# Mutating a minibinder against a HEPN domain-containing protein

The target is a HEPN domain-containing protein from Candidatus Woesearchaeota.

Target sequence: MKLKELFEKRLLRKIPKDLDKSKKSLEISKKYLNDCKKLIIIPGFNLVILSAYTSMFHAARALLYKDGIQEKSHYAVFVYLKDKYANDIGNELLFEFNNAREQRHDGLYGLESEFNEDDAKHIVNIAESFYKKINEILK

Starting binder sequence: DIDKKFDKKAREVKVAARKLKISFKKGNEEEARYYDKRLVTKLMKLEDIADDNPDYPNYDKYEERIEKLLEKFIKLILELLESLKQ

Co-folded model of the target and the binder:
Amino acid sequence: MKLKELFEKRLLRKIPKDLDKSKKSLEISKKYLNDCKKLIIIPGFNLVILSAYTSMFHAARALLYKDGIQEKSHYAVFVYLKDKYANDIGNELLFEFNNAREQRHDGLYGLESEFNEDDAKHIVNIAESFYKKINEILK
Amino acid sequence: DIDKKFDKKAREVKVAARKLKISFKKGNEEEARYYDKRLVTKLMKLEDIADDNPDYPNYDKYEERIEKLLEKFIKLILELLESLKQ
């Protein structure tokens, strides 16, 4: 689905730009990043993966607030970033962001929803890189 | 209605979080693994209720409630983990 279609379906909506909410969203992202690093000792690793993805989502929302965009779906956030920030964030991090979104939704319901410690370490590393990249964009 | 469905799932999240906490106190790894998955699964079902109804007047309140639940239970679990370090 392309960016124009997401606006037509109101899954992305224009709102006033809000630098204060952008800053707060980035602070929330950092908090979840710090939390997921501590949660890695929980067997199962589902909460770690959710916390890491939540960190990435709030970092992405910081960019949306800066640009005056309100999202009504997680997928719409990915499409917006892919269209507007591919050169700044990089396609590899954006791929991992979308993969984390899918793991959050689909992996938790399937037979292959069991995660190991390496899966958790990987997504935590991705979340940290994603946060740092967006923090640099917002300076 | 949507409000009752959301409230029921929110209570299930709270129960799953409590059982995860109990599993840690008992040192039962198998139970902790089960309730870790169950807690996250219940949180995702809450998110699905909100995502399926983006034009519902309370949509933004539901997203805020889900966020507060997640933050609260992560905090409680981290406090428990710190206390277990002795």

All structures and binding outcomes here are computed predictions, not measurements.

## 1. R33L, D36E, L70F

With these mutations, binding is expected to decrease relative to the starting design, which remains the baseline. Binder D36, in helix 2, hydrogen-bonds to the backbone of target F45, N46 and L47; the longer glutamate loses the F45 bond. In binder helix 3, F70 trades target T54 for S51, while binder L33 still touches target P43. A poorer fit at 36 or 70 could be responsible.

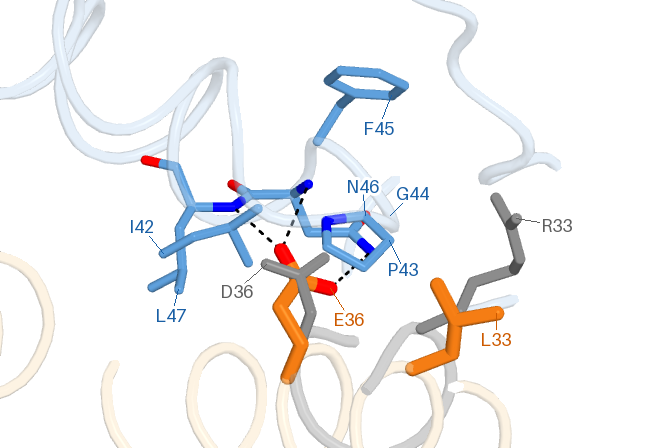
D36E and R33L near target P43 through L47, with old side chains gray, new ones orange and target residues blue. Only one of the repeated predictions is pictured each time, with dashes for its possible hydrogen bonds; only those that persist from model to model count as bonds in the text.

## 2. D55K, I74P

This pair lowers predicted affinity and is dropped. Reversing the charge at binder loop position 55 removes a salt bridge to target R13. Binder I74 lies against target Y32, D35 and L39, whereas proline hardly reaches the target and may distort helix 3.

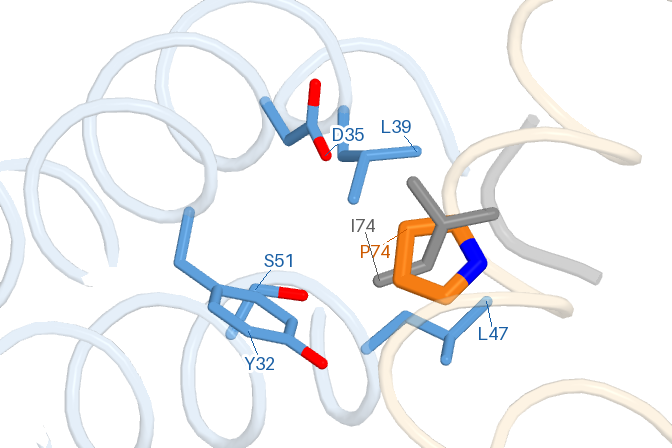
I74P beside target Y32, D35 and L39.

## 3. D48R, Y59F, E67K

This mutant is predicted to stick about as well as the baseline, which stays. Binder K67 gives up glutamate's hydrogen bonds to target Y32 and H58, but binder R48 gains one to target Y109, perhaps compensating. Binder F59 meets target K72 as tyrosine did.

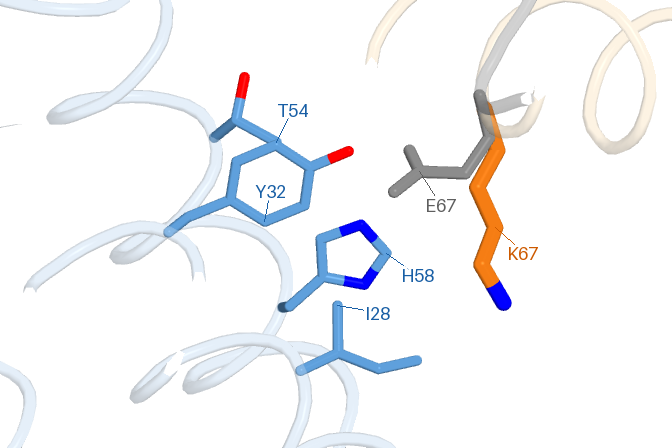
E67K near target Y32 and H58.

## 4. R33A, D48N

The prediction flags little change in affinity, so neither mutation is kept. Alanine at binder position 33 still touches target P43, suggesting that arginine's length and charge are dispensable. Binder 48 goes from grazing target H105 and Y109 to resting on L108.

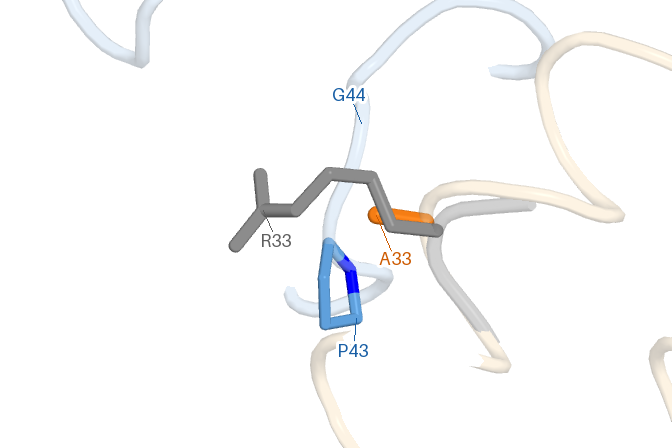
R33A beside target P43 and G44.

## 5. R33L, D48M, L70I

These mutations make the modelled binder less sticky and are discarded. Binder L33 retains target P43 and binder M48 reaches target L108, but binder I70 loses target T54. Isoleucine branches close to the backbone and may fit this site less well than leucine, though the mutant does not isolate that effect.

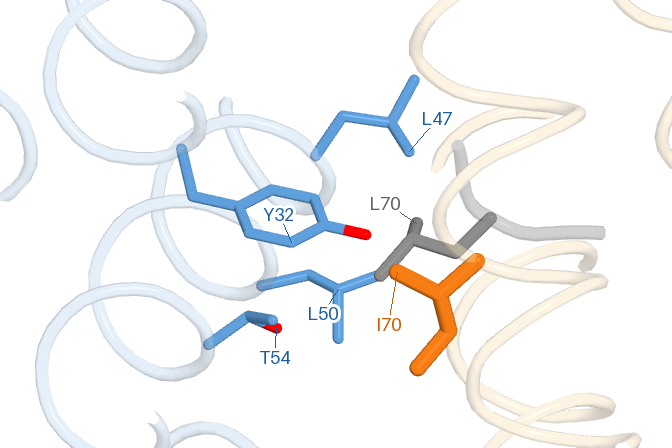
L70I among target Y32, L47, L50 and T54.

## 6. D36V, E71W

Binding is expected to fall, and the baseline stands. Valine's side chain cannot accept hydrogen bonds, so binder 36 loses its hold on the backbone of target F45 through L47. Neighboring binder contacts with target P43 also vanish. Binder W71 touches target K31 just as glutamate did, making position 36 the likelier cause.

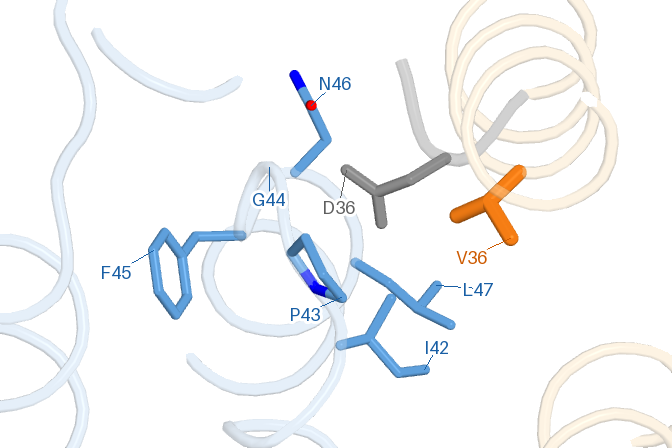
D36V facing target I42 through L47.

## 7. F24H, L39H, M44L, E67Q

Predicted affinity stays near the baseline, and the set is not retained. Binder L44 exchanges target L50 for Y109, binder H24 loses target P43, and binder Q67 forfeits the hydrogen bonds to target Y32 and H58. Binder 39 remains marginal. New hydrogen bonds from binder helix 2 to target L108 and Y109 may offset the losses.

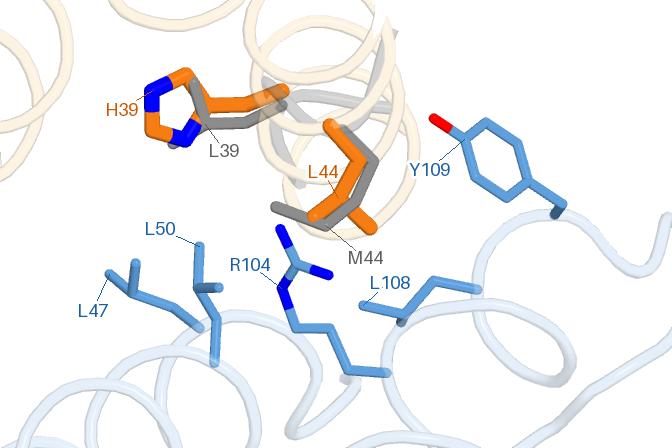
M44L and L39H near target L47, L50, R104, L108 and Y109.

## 8. L20Y, E47M, F73I

This binder is predicted to stick better and becomes the baseline. In binder helix 1, Y20 adds a hydrogen bond to the backbone of target P43. Binder M47 swaps glutamate's hydrogen bond with target H74 for nonpolar contact with target L50, and binder D51 gains a salt bridge to target R104. Binder 73 makes no lasting contact either way. Better coverage of the hydrophobic leucine plausibly helps, but the mutations share the credit.

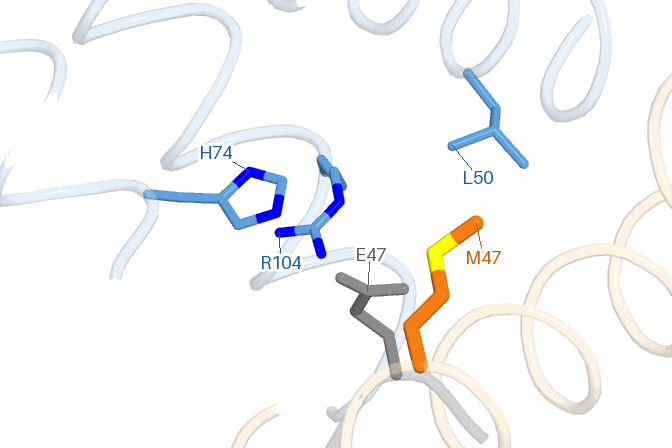
E47M among target L50, H74 and R104.

## 9. E67D, E71R

Here the forecast is essentially unchanged affinity, so the baseline holds. Binder D67 preserves the hydrogen bonds to target Y32 and H58 despite its shorter reach. Binder R71 leans more fully on target Y32 than glutamate did, with no evident net benefit.

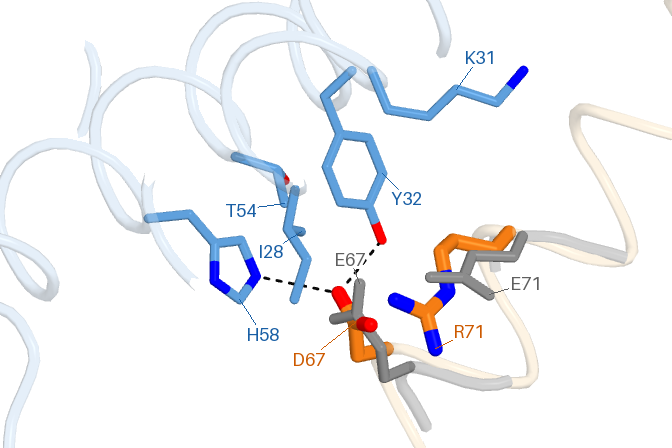
E67D and E71R near target K31, Y32 and H58.

## 10. Y20I, E29L, I74Q

The modelled binder is about as sticky as before, and these mutations are left behind. Binder I20 loses the hydrogen bond to target P43, while binder L29 and its neighbors shift from target P43 to F45. Binder Q74 leaves target Y32 and L39 but hydrogen-bonds to S51. The new contacts seem to stand in for the old.

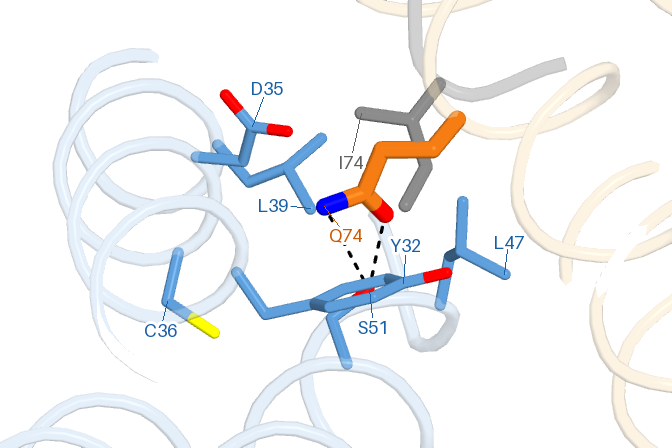
I74Q among target Y32, D35, L39 and S51.

## 11. R33K, D36N, E67L, L70V

Binding is expected to drop sharply, and the mutant is discarded. Binder K33 and N36 both lose steady contact with the target. Asparagine is close to aspartate in size, so its lost bonds suggest that the backbone of target F45 through L47 prefers a charged acceptor. Binder L67 also replaces hydrogen bonds with nonpolar contacts, and binder V70 loses target T54, so the damage may be shared.

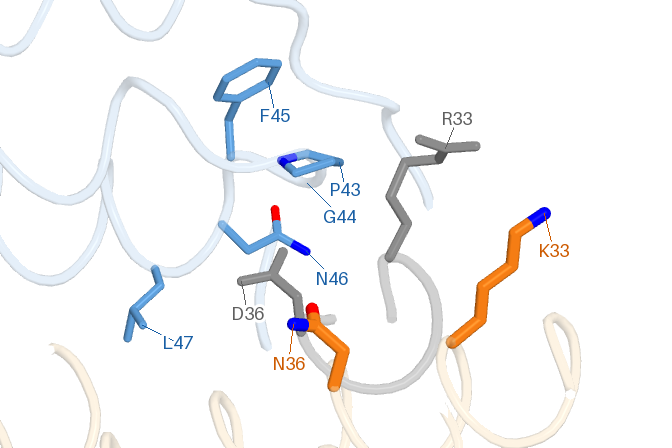
D36N and R33K facing target P43 through L47.

## 12. E71A, I74V

These smaller side chains keep predicted affinity roughly level and are not adopted. Binder 71 only brushes target Y32 before and after. Binder V74 keeps target D35 but loses Y32, L39 and L47. As with glutamine, position 74 appears able to tolerate less nonpolar contact.

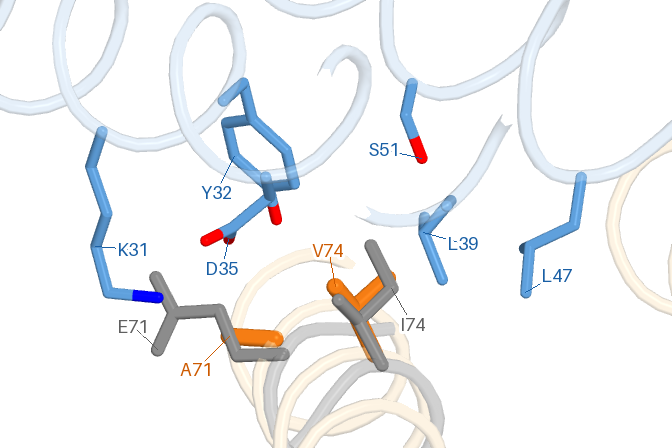
I74V and E71A near target Y32, D35, L39 and L47.

## 13. D48N, L70H

This mutant is predicted to stick better, and both mutations enter the baseline. Binder H70 keeps leucine's contacts with target Y32 and T54, adds L50, and hydrogen-bonds to S51. A compact polar ring seems suited to this mix of hydroxyl groups and nonpolar surface. Binder N48, where aspartate only grazed target L108, bonds to the backbone of target H105. D48N brought no gain in mutant 4, which points toward H70 or the combination.

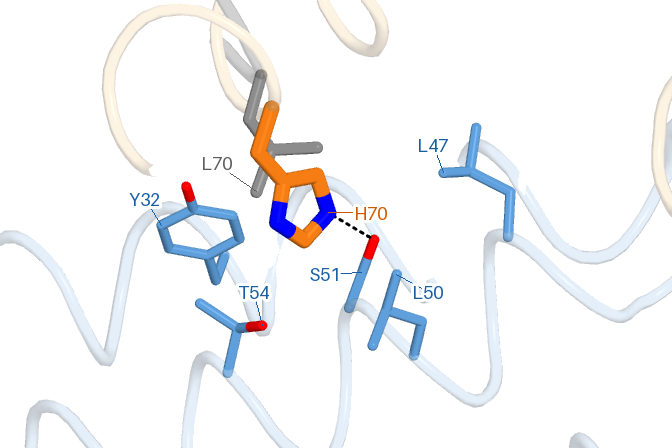
L70H among target Y32, L50, S51 and T54.

## 14. Y20I, D52V, E63G, H70Y

The prediction flags an affinity loss, so the baseline stays. Binder Y70 retains histidine's partners, including the bond to target S51. However, binder V52 cannot keep aspartate's hydrogen bond to target H105, and binder N48 loses that residue too. Binder I20 and G63 shed only faint contacts, although glycine may loosen helix 3. Tyrosine's own effect is unresolved.

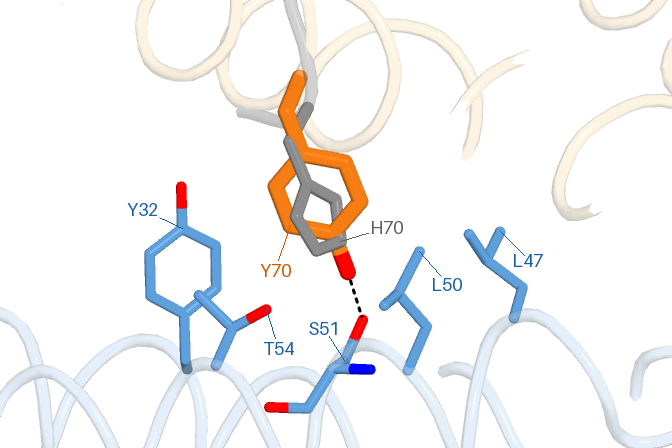
H70Y among target Y32, L47, L50, S51 and T54.

## 15. E29D, R38I, Y59F, E71A

Together these make the modelled binder stickier, and all are carried forward. Binder I38 reaches target L111, a nonpolar contact that arginine lacked. Binder D29 stays on target P43, binder F59 stays on target K72 without tyrosine's hydrogen bond, and binder A71 withdraws from target Y32. With some polar contacts lost, the structure only partly explains the gain.

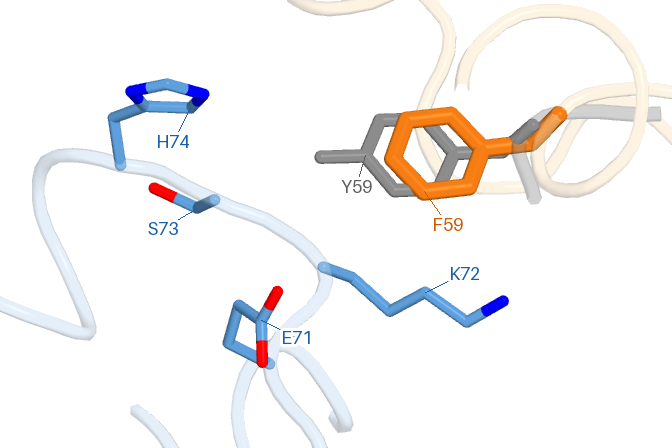
Y59F beside target K72.

## 16. L39A, L43F, E67K

Binding is expected to weaken, and the set is dropped. Binder K67 loses the hydrogen bonds to target Y32 and H58 and sits near the positive target R61. Repulsion may contribute, though mutant 3 tolerated E67K in different company. Binder F43 keeps target L50 while binder M44 loses it, and binder A39 gives up a slight contact with target L47.

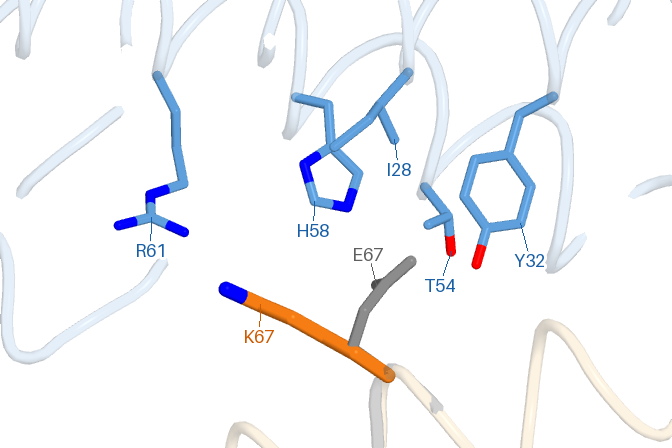
E67K near target Y32, H58 and R61.

## 17. N48D, E63D, L78Y, L81D

This set greatly lowers predicted affinity and is not kept. Binder D81 puts a charge where leucine covered the hydrophobic target I41 and I42. Binder Y78 bonds to target D35 but loses L39. Binder D48 still bonds to target H105, though no longer to its backbone, and binder D63 gains a salt bridge to target R61. Lost nonpolar contact at the end of helix 3 probably outweighs the polar gains.

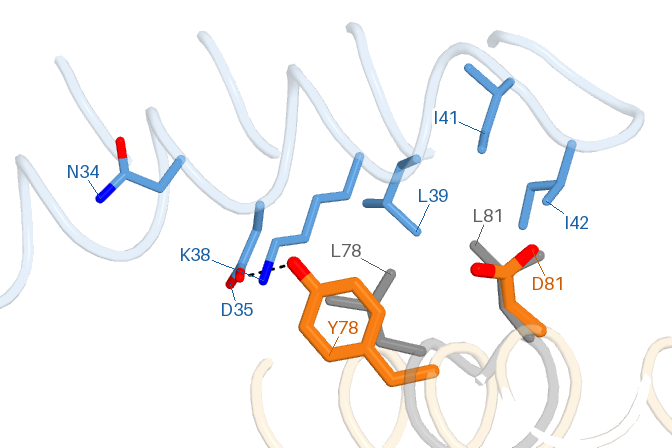
L78Y and L81D near target D35, K38, L39, I41 and I42.

## 18. I22K, A32I, I38N, I49F

This binder is predicted to stick about as well as the baseline, which remains. Binder 22 and 49 have no lasting target contact, and binder I32 touches target P43 as alanine did. Binder N38 loses target L111 and binder Y20 loses target I42 and P43, suggesting that neither interaction is essential.

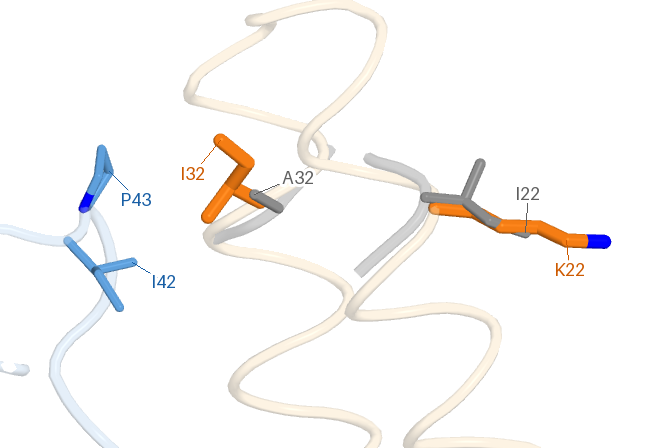
A32I and I22K with target I42 and P43.

## 19. A32Y, R33G

The forecast is an affinity loss, and the baseline is unchanged. Binder Y32 still meets target P43, but binder G33, Y20 and F24 lose it. Similar helix 1 losses were tolerated in mutant 18, so the cause may be tyrosine's bulk or glycine destabilizing helix 2.

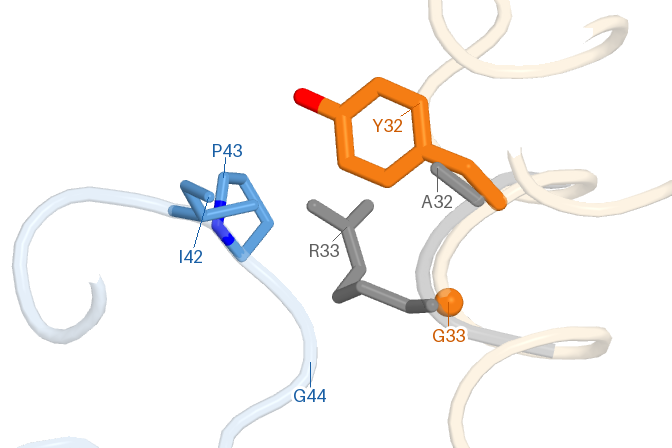
A32Y and R33G beside target I42, P43 and G44.

## What the target favors

The best design is mutant 15, which also inherits the mutations of mutants 8 and 13. It is predicted to bind far better than the starting design, with a confidently modelled interface.

Final binder sequence: DIDKKFDKKAREVKVAARKYKISFKKGNDEEARYYDKILVTKLMKLMNIADDNPDYPNFDKYEERIEKLHAKIIKLILELLESLKQ

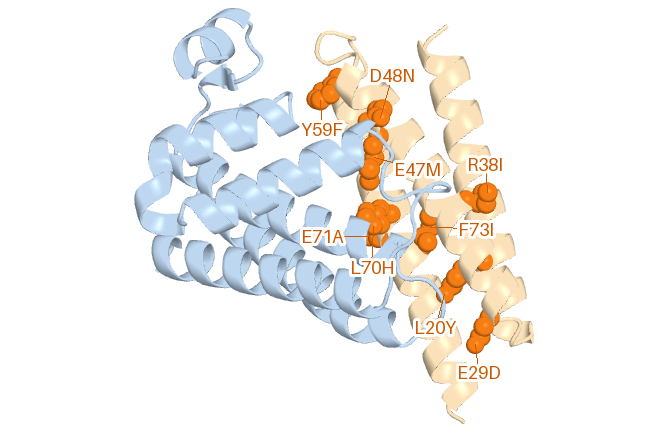
The final complex, with the target pale blue, the binder pale orange and side chains that differ from the start as orange spheres.

The predictions favor aspartate at binder 36, against the backbone of target F45 through L47; every mutant replacing it fared worse, though never with that change alone. They also favor nonpolar side chains at binder 40, 43, 44 and 47 around target L50, and leucines at binder 78 and 81 against target L39, I41 and I42.

Among polar contacts, the favored pairing is histidine at binder 70, bonding to target S51, with asparagine at binder 48, bonding to target H105. Acidic binder residues 51, 55 and 60 complement target R104, R13 and K72. An acid at binder 67 suits target Y32 and H58, although its bonds are sometimes dispensable. Binder 71 and 74 tolerate some variety.

The predictions argue against proline or glycine in the contacting helices, charge at binder 81 and lysine at binder 55, with the caution that each was tested alongside other mutations.